# Swap by swap: an antibody Fv against a helix-turn-helix protein

The target was a DNA-binding helix-turn-helix protein from Bacillota.

Target sequence: MYFYQRIRDLREDNDLSQQKVADYPEVTRQQYQLYECGKREMPMHLFIKLADFYKVSLDYLAGRRLHRKDSHS

Starting Fv, numbered sequentially along each chain: VH: QVQLVESGAEVKKPGSSVKVSCKASGGNFSRSRFSWVRQAPGRGLEWMGRFSVRRGTANYAQNFPGRVTITADKSTSTVYMELRSLTSDDTAVYYCARLDDGDYIDVWGQGTMVTVSS VL: AIRMTQSPSTLSASVGDRVTITCRASQTIKNYLAWYQQKPGKAPKLLIYDANTLQSGVPSRFSGSGSGTEFTLTISSLQPDDFATYYCQQVDDNTPSTFGQGTRLEIK

None of these binders was made or tested, so every structure and binding effect below is a prediction.

## Step 1: heavy-chain D103Y

Should the binder carry heavy-chain D103Y, the prediction went, its affinity would rise sharply. The starting Fv could not be placed reliably on the target. With tyrosine at this CDR-H3 position, the ring lay against target loop residues L16 and S17, and the residue hydrogen-bonded to the D15 side chain and the backbone of D15 and L16.

Tyrosine offers a broad surface and a hydroxyl that can donate a hydrogen bond, which probably suited this loop better than a short, negative side chain beside target D15. The variant became the running best.

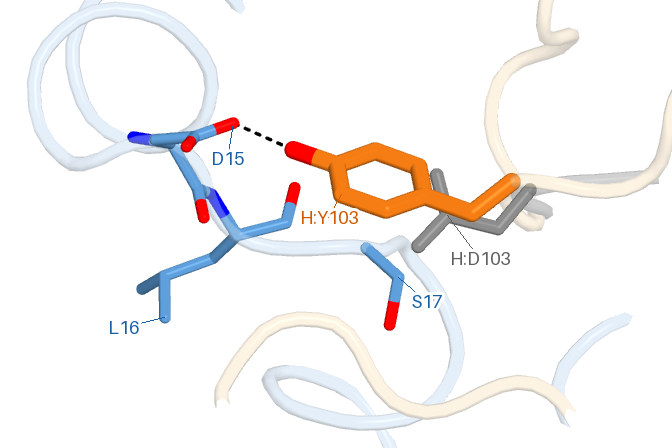
Heavy-chain D103Y beside target D15, L16 and S17, with the old side chain gray, the new one orange and target residues blue. Dashes in these pictures mark polar contacts in a single prediction; only those that persist from model to model count as bonds in the text.

## Step 2: heavy-chain D101Y/Y103R, light-chain D93S

As a result of heavy-chain D101Y/Y103R and light-chain D93S, much of the predicted affinity was lost. The variant had no dependable binding position and was dropped.

In the running best, heavy-chain D101 in CDR-H3 formed a salt bridge with target R11 and a backbone-to-backbone hydrogen bond with Q18. Light-chain D93 in CDR-L3 bonded to the backbone of target S17 and rested against L16 and K20. Removing both acids along with the heavy-chain Y103 ring disturbed several anchors at once, so no single swap could be blamed.

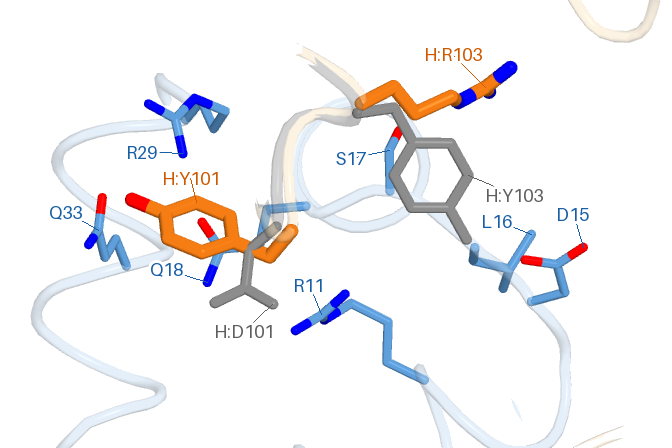
Heavy-chain D101Y/Y103R laid onto the earlier pose, near target R11, the D15 to Q18 stretch, R29 and Q33.

## Step 3: heavy-chain R55I/Y103D, light-chain Y32S

With heavy-chain R55I/Y103D and light-chain Y32S, the modelled binder appeared to bind far less tightly. The restored heavy-chain D103 only grazed target S17. Heavy-chain I55 in CDR-H2 leaned on target E12, where arginine had bonded to the D13 backbone. Light-chain S32 in CDR-L1 gave up the tyrosine's hydrogen bonds to target Q19 and D23.

The Fv also moved, breaking the bridge from heavy-chain D101 to target R11, though heavy-chain R54 gained one to target E12. Undoing step 1 was the likeliest cause, and none of the swaps was kept.

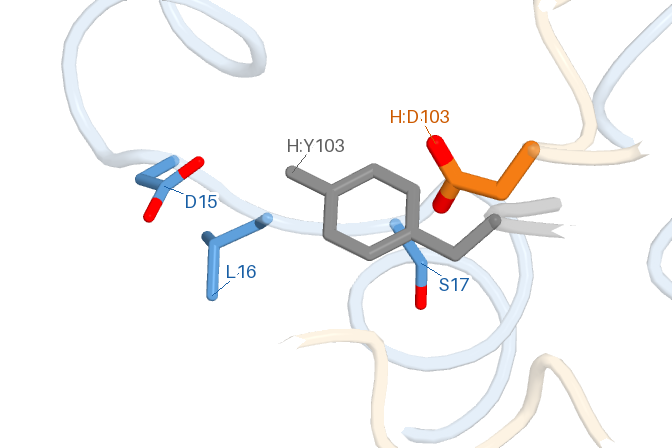
Heavy-chain Y103D beside target D15, L16 and S17.

## Step 4: heavy-chain D101S, light-chain Y49G/D93Y

Binding-wise, the heavy-chain D101S, light-chain Y49G/D93Y variant was predicted to be badly impaired. It could not be docked with confidence and was discarded.

Heavy-chain Y103 was intact this time, so it was evidently not sufficient alone. Serine at heavy-chain 101 lacked the charge to pair with target R11, and tyrosine at light-chain 93 may have crowded target S17 and K20. Light-chain Y49, a framework residue, had only brushed target R29, although glycine there could have loosened the fold.

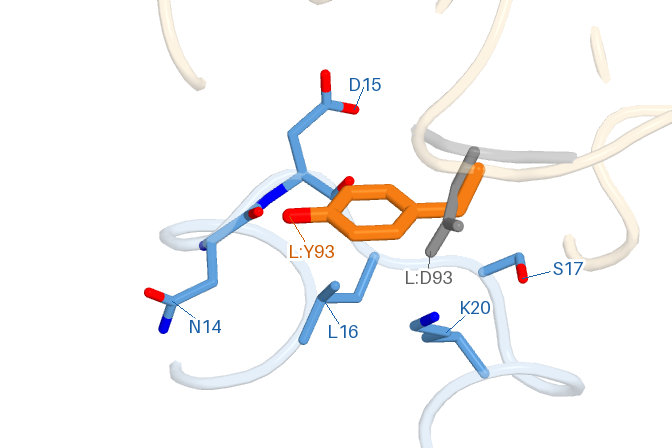
Light-chain D93Y laid onto the earlier pose, with target N14, D15, L16, S17 and K20.

## Step 5: heavy-chain S52Q/Y104F, light-chain Y49R

The heavy-chain S52Q/Y104F, light-chain Y49R variant came next, and its computed binding was weaker than that of the running best. Heavy-chain Q52 in CDR-H2 reached the backbone of target E12, whereas serine had just skimmed D15. However, heavy-chain F104 in CDR-H3 lost the tyrosine's hydrogen bond to target Q19, and heavy-chain R55 lost its bond to the target D13 backbone.

Light-chain R49 also put a positive charge close to target R29. That repulsion was a plausible contributor, though it was not isolated. The running best stood.

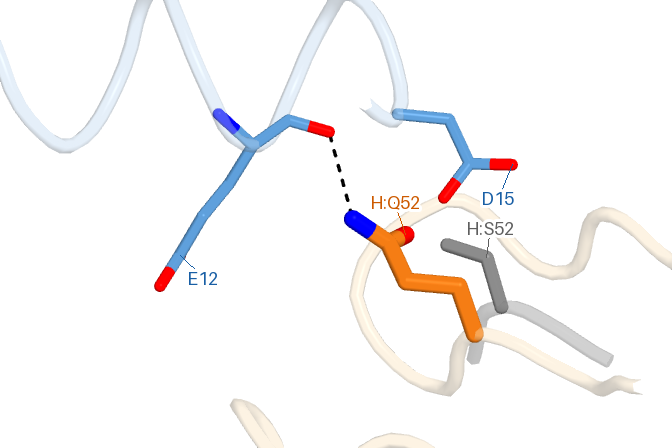
Heavy-chain S52Q with target E12 and D15.

## Step 6: heavy-chain N59R, light-chain Y32S/Y49T

Were the binder to carry heavy-chain N59R and light-chain Y32S/Y49T, its affinity was expected to rise. The contacts did not explain why. Heavy-chain R59 in CDR-H2 made no persistent contact, where asparagine had lightly touched target D15. Light-chain T49 stayed at the fringe of target R29, and light-chain S32 again gave up the bonds to target Q19 and D23. Heavy-chain G102 and Y104 lost their bonds to target Q19 too.

Extra positive charge near an acidic patch may have helped, and the bonds to target Q19 looked dispensable. All three swaps were carried forward.

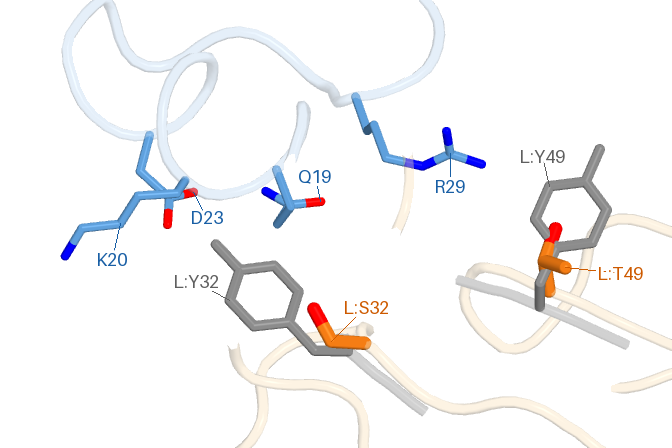
Light-chain Y32S/Y49T with target Q19, K20, D23 and R29.

## Step 7: heavy-chain R31N/Y103L, light-chain D50E

Heavy-chain R31N/Y103L and light-chain D50E resulted in a large loss of predicted affinity. No trustworthy complex emerged, and the swaps were dropped.

Heavy-chain R31 in CDR-H1 had formed salt bridges with target D9 and E12, which neutral asparagine cannot do. Leucine at heavy-chain 103 had no hydroxyl to offer the target loop. Light-chain D50 in CDR-L2 had paired with target R29 and hydrogen-bonded to Q30. Glutamate kept the charge with a longer reach, but its own effect could not be separated out.

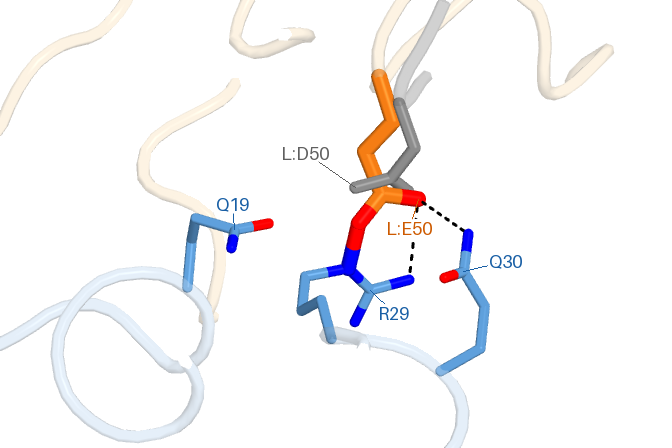
Light-chain D50E with target Q19, R29 and Q30.

## Step 8: heavy-chain G102E, light-chain T49Q

With heavy-chain G102E and light-chain T49Q, the binder appeared in the model to hold the target much less tightly. It found no convincing position, so the running best was retained.

Both original residues had only marginal contacts: heavy-chain G102 with target S17 and R29, and light-chain T49 with target R29. Glycine takes little room and allows unusual backbone angles, so glutamate may have crowded the interface or distorted CDR-H3 between D101 and Y103. The glutamine could also have contributed.

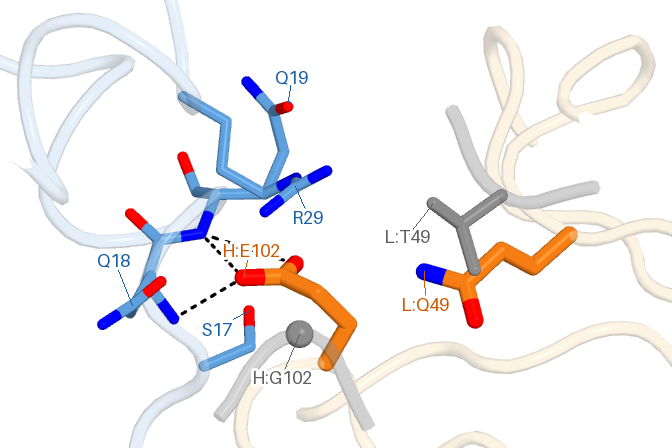
Heavy-chain G102E and light-chain T49Q with target S17, Q18, Q19 and R29.

## Step 9: heavy-chain Y103F, light-chain D93L/N94R

For binding, the heavy-chain Y103F, light-chain D93L/N94R variant was computed to be heavily impaired. Heavy-chain F103 still lay against target L16 and S17 but made none of the tyrosine's hydrogen bonds. Light-chain L93 touched target S17 without the aspartate's bonds to it. Light-chain R94 in CDR-L3 hardly reached target K20, to which asparagine had hydrogen-bonded.

Heavy-chain R55 gained a bond to the target N14 backbone, but the overall result suggested that nonpolar contact could not replace the lost polar bonds. The variant was set aside.

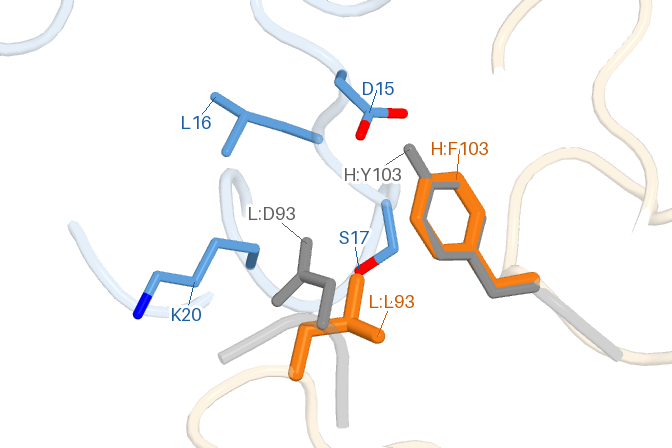
Heavy-chain Y103F and light-chain D93L with target D15, L16, S17 and K20.

## Step 10: heavy-chain Y103I

Heavy-chain Y103I was assessed alone, and its predicted binding was far weaker than that of the running best. The Fv settled differently, with isoleucine against target R29 instead of the D15 to S17 loop. Salt bridges from heavy-chain R31 to target E12 and from heavy-chain R50 to target D15 disappeared.

Isoleucine has neither a flat ring nor a hydroxyl. This isolated swap suggested that the tyrosine helped position the whole Fv, and Y103 stayed.

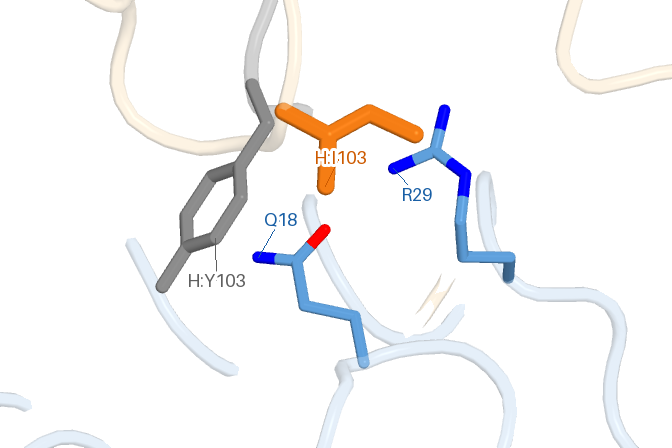
Heavy-chain Y103I with target Q18 and R29, the old binder laid onto the new pose.

## Step 11: heavy-chain S52Y/Y103L, light-chain N94K

Should the binder carry heavy-chain S52Y/Y103L and light-chain N94K, its affinity was predicted to fall steeply. Its placement became uncertain, and it was not kept.

Leucine again replaced the tyrosine that held the target loop, which may have been enough. In addition, heavy-chain S52 had sat against target D15, where a ring might not fit, and light-chain K94 put a positive charge at a position that had bonded to target K20.

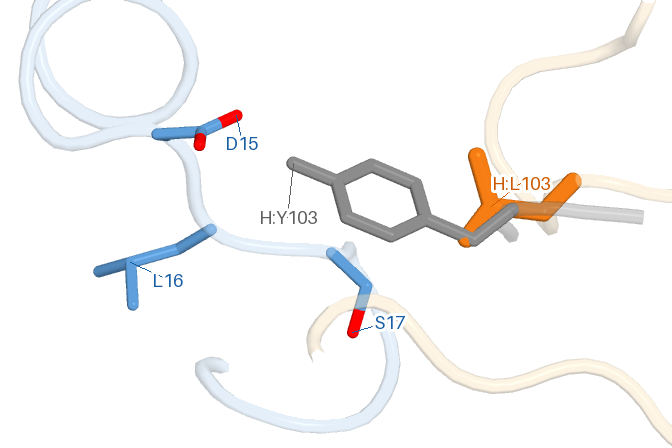
Heavy-chain Y103L with target D15, L16 and S17.

## Step 12: heavy-chain R31L/R54G, light-chain D93N

As a result of heavy-chain R31L/R54G and light-chain D93N, computed affinity dropped greatly. No reliable complex was obtained, and the running best remained.

Heavy-chain R31 had bridged to target D9 and E12, and R54 in CDR-H2 to target D9 and D13. Removing both arginines probably cost the grip on this acidic helix. Light-chain N93 kept roughly the aspartate's shape but not its charge near target S17 and K20, and its share was unclear.

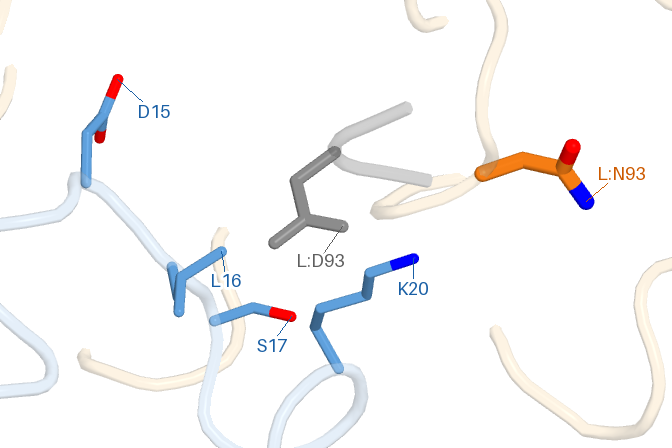
Light-chain D93N laid onto the earlier pose, with target D15, L16, S17 and K20.

## Step 13: light-chain D50N

With light-chain D50N, the binder was modelled as binding far less tightly. Aspartate had made a salt bridge with target R29 and a hydrogen bond with Q30, whereas asparagine only skimmed both. Light-chain N94 also lost its bond to target K20. New bridges from heavy-chain R33 to target E12 and heavy-chain R59 to target D15 did not compensate.

Because the two side chains are nearly the same size, this single swap pointed to the negative charge as the important feature. D50 was retained.

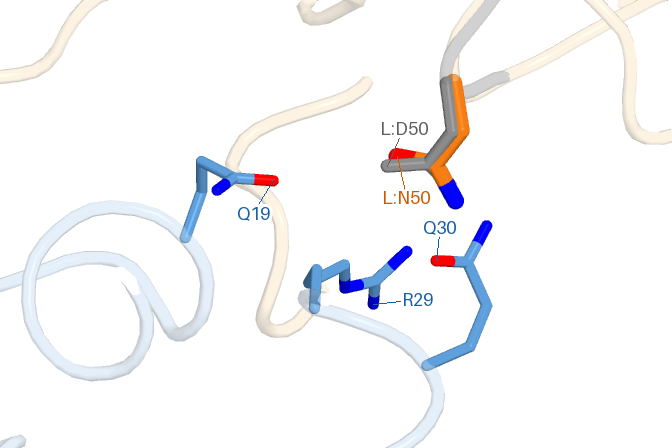
Light-chain D50N with target Q19, R29 and Q30.

## Step 14: heavy-chain R55I, light-chain N94D

Binding-wise, the heavy-chain R55I, light-chain N94D variant was predicted to be improved. Light-chain D94 turned a hydrogen bond with target K20 into a salt bridge. Heavy-chain I55 gave up the arginine's bond to the target D13 backbone but nestled against D13 and D15. Nearby, heavy-chain R54 gained a bridge to target E12, while heavy-chain S52 lost touch with target D15.

Better charge pairing was a reasonable explanation, though neither swap could be credited alone. Both were carried forward, and R55I's presence here suggested it had not been the main problem in step 3.

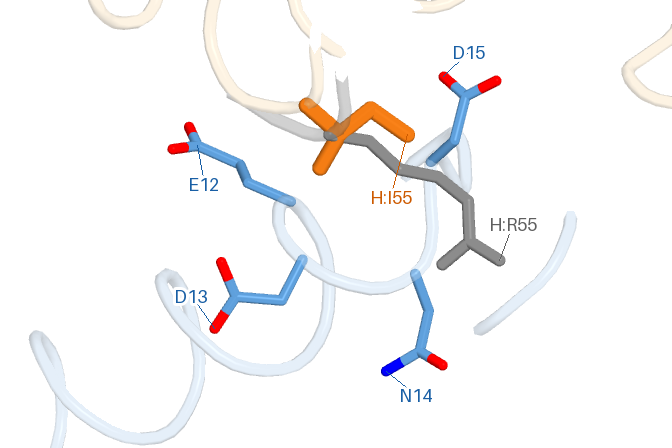
Heavy-chain R55I with target E12, D13, N14 and D15.

## Step 15: heavy-chain N28T

For heavy-chain N28T, the expected binding was about on par with that of the running best. Neither asparagine nor threonine at this CDR-H1 position made lasting contact with the target, which fitted the neutral result. The swap was not adopted.

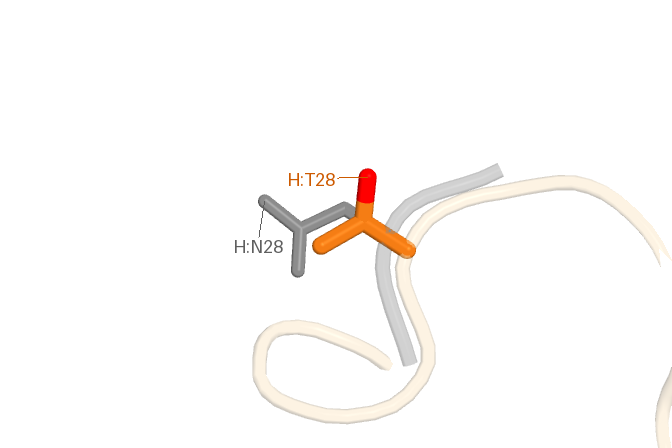
Heavy-chain N28T, with no target residue close enough to draw.

## Step 16: light-chain P96Q

If the binder carried light-chain P96Q, its affinity was predicted to rise. Neither residue at this CDR-L3 position consistently touched the target, but the surrounding contacts changed. Light-chain D92 gained a salt bridge and a backbone hydrogen bond with target K20, although light-chain K30 also came near that positive charge. Light-chain D93 lost its bonds to target S17, and heavy-chain Y103 lost its bond to the target D15 backbone.

Proline restricts the backbone, so replacing it may have let CDR-L3 settle differently around target K20. The swap was kept.

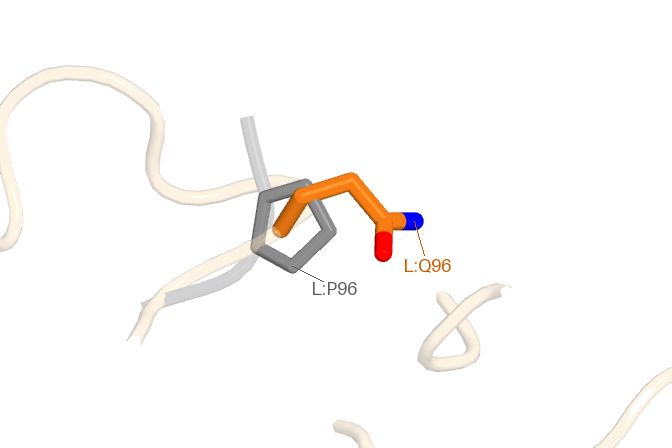
Light-chain P96Q, with no target residue close enough to draw.

## The final design

The best design overall carried heavy-chain R55I/N59R/D103Y and light-chain Y32S/Y49T/N94D/P96Q. Its interface was modelled with confidence, and it was predicted to bind far better than the start.

Final sequence: VH: QVQLVESGAEVKKPGSSVKVSCKASGGNFSRSRFSWVRQAPGRGLEWMGRFSVRIGTARYAQNFPGRVTITADKSTSTVYMELRSLTSDDTAVYYCARLDDGYYIDVWGQGTMVTVSS VL: AIRMTQSPSTLSASVGDRVTITCRASQTIKNSLAWYQQKPGKAPKLLITDANTLQSGVPSRFSGSGSGTEFTLTISSLQPDDFATYYCQQVDDDTQSTFGQGTRLEIK

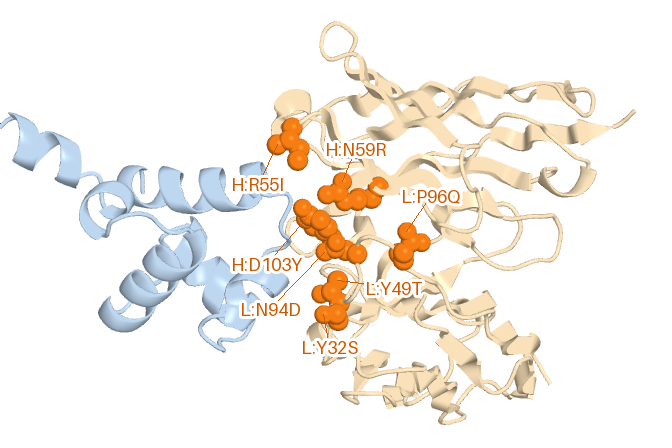
The whole final complex, with the target pale blue, the binder pale orange and side chains that differ from the start as orange spheres.

## What this target wants

The predictions favored two anchors most clearly, each supported by single swaps. One was tyrosine at heavy-chain 103, with its ring against target L16 and S17 and hydrogen bonds to D15 and the L16 backbone. The other was a negative charge at light-chain 50, where aspartate engaged target R29 and Q30.

Around these, the models favored complementary charges, on less direct evidence. Heavy-chain R31 and R54 met the target's acidic helix at D9, E12 and D13, while heavy-chain R50 and R59 paired with target D15, with isoleucine fitting alongside at heavy-chain 55. Heavy-chain D101 held target R11 and Q18. Acidic CDR-L3 residues suited target K20, with light-chain D92 making the final bridge, and light-chain K30 paired with target D23. Glutamine was preferred over proline at light-chain 96, apparently indirectly.

The predictions argued against replacing heavy-chain Y103 or neutralizing light-chain D50. From combined swaps only, they also cautioned against removing heavy-chain R31, R54 or D101, changing light-chain D93, enlarging heavy-chain G102, or adding positive side chains opposite target K20 and R29.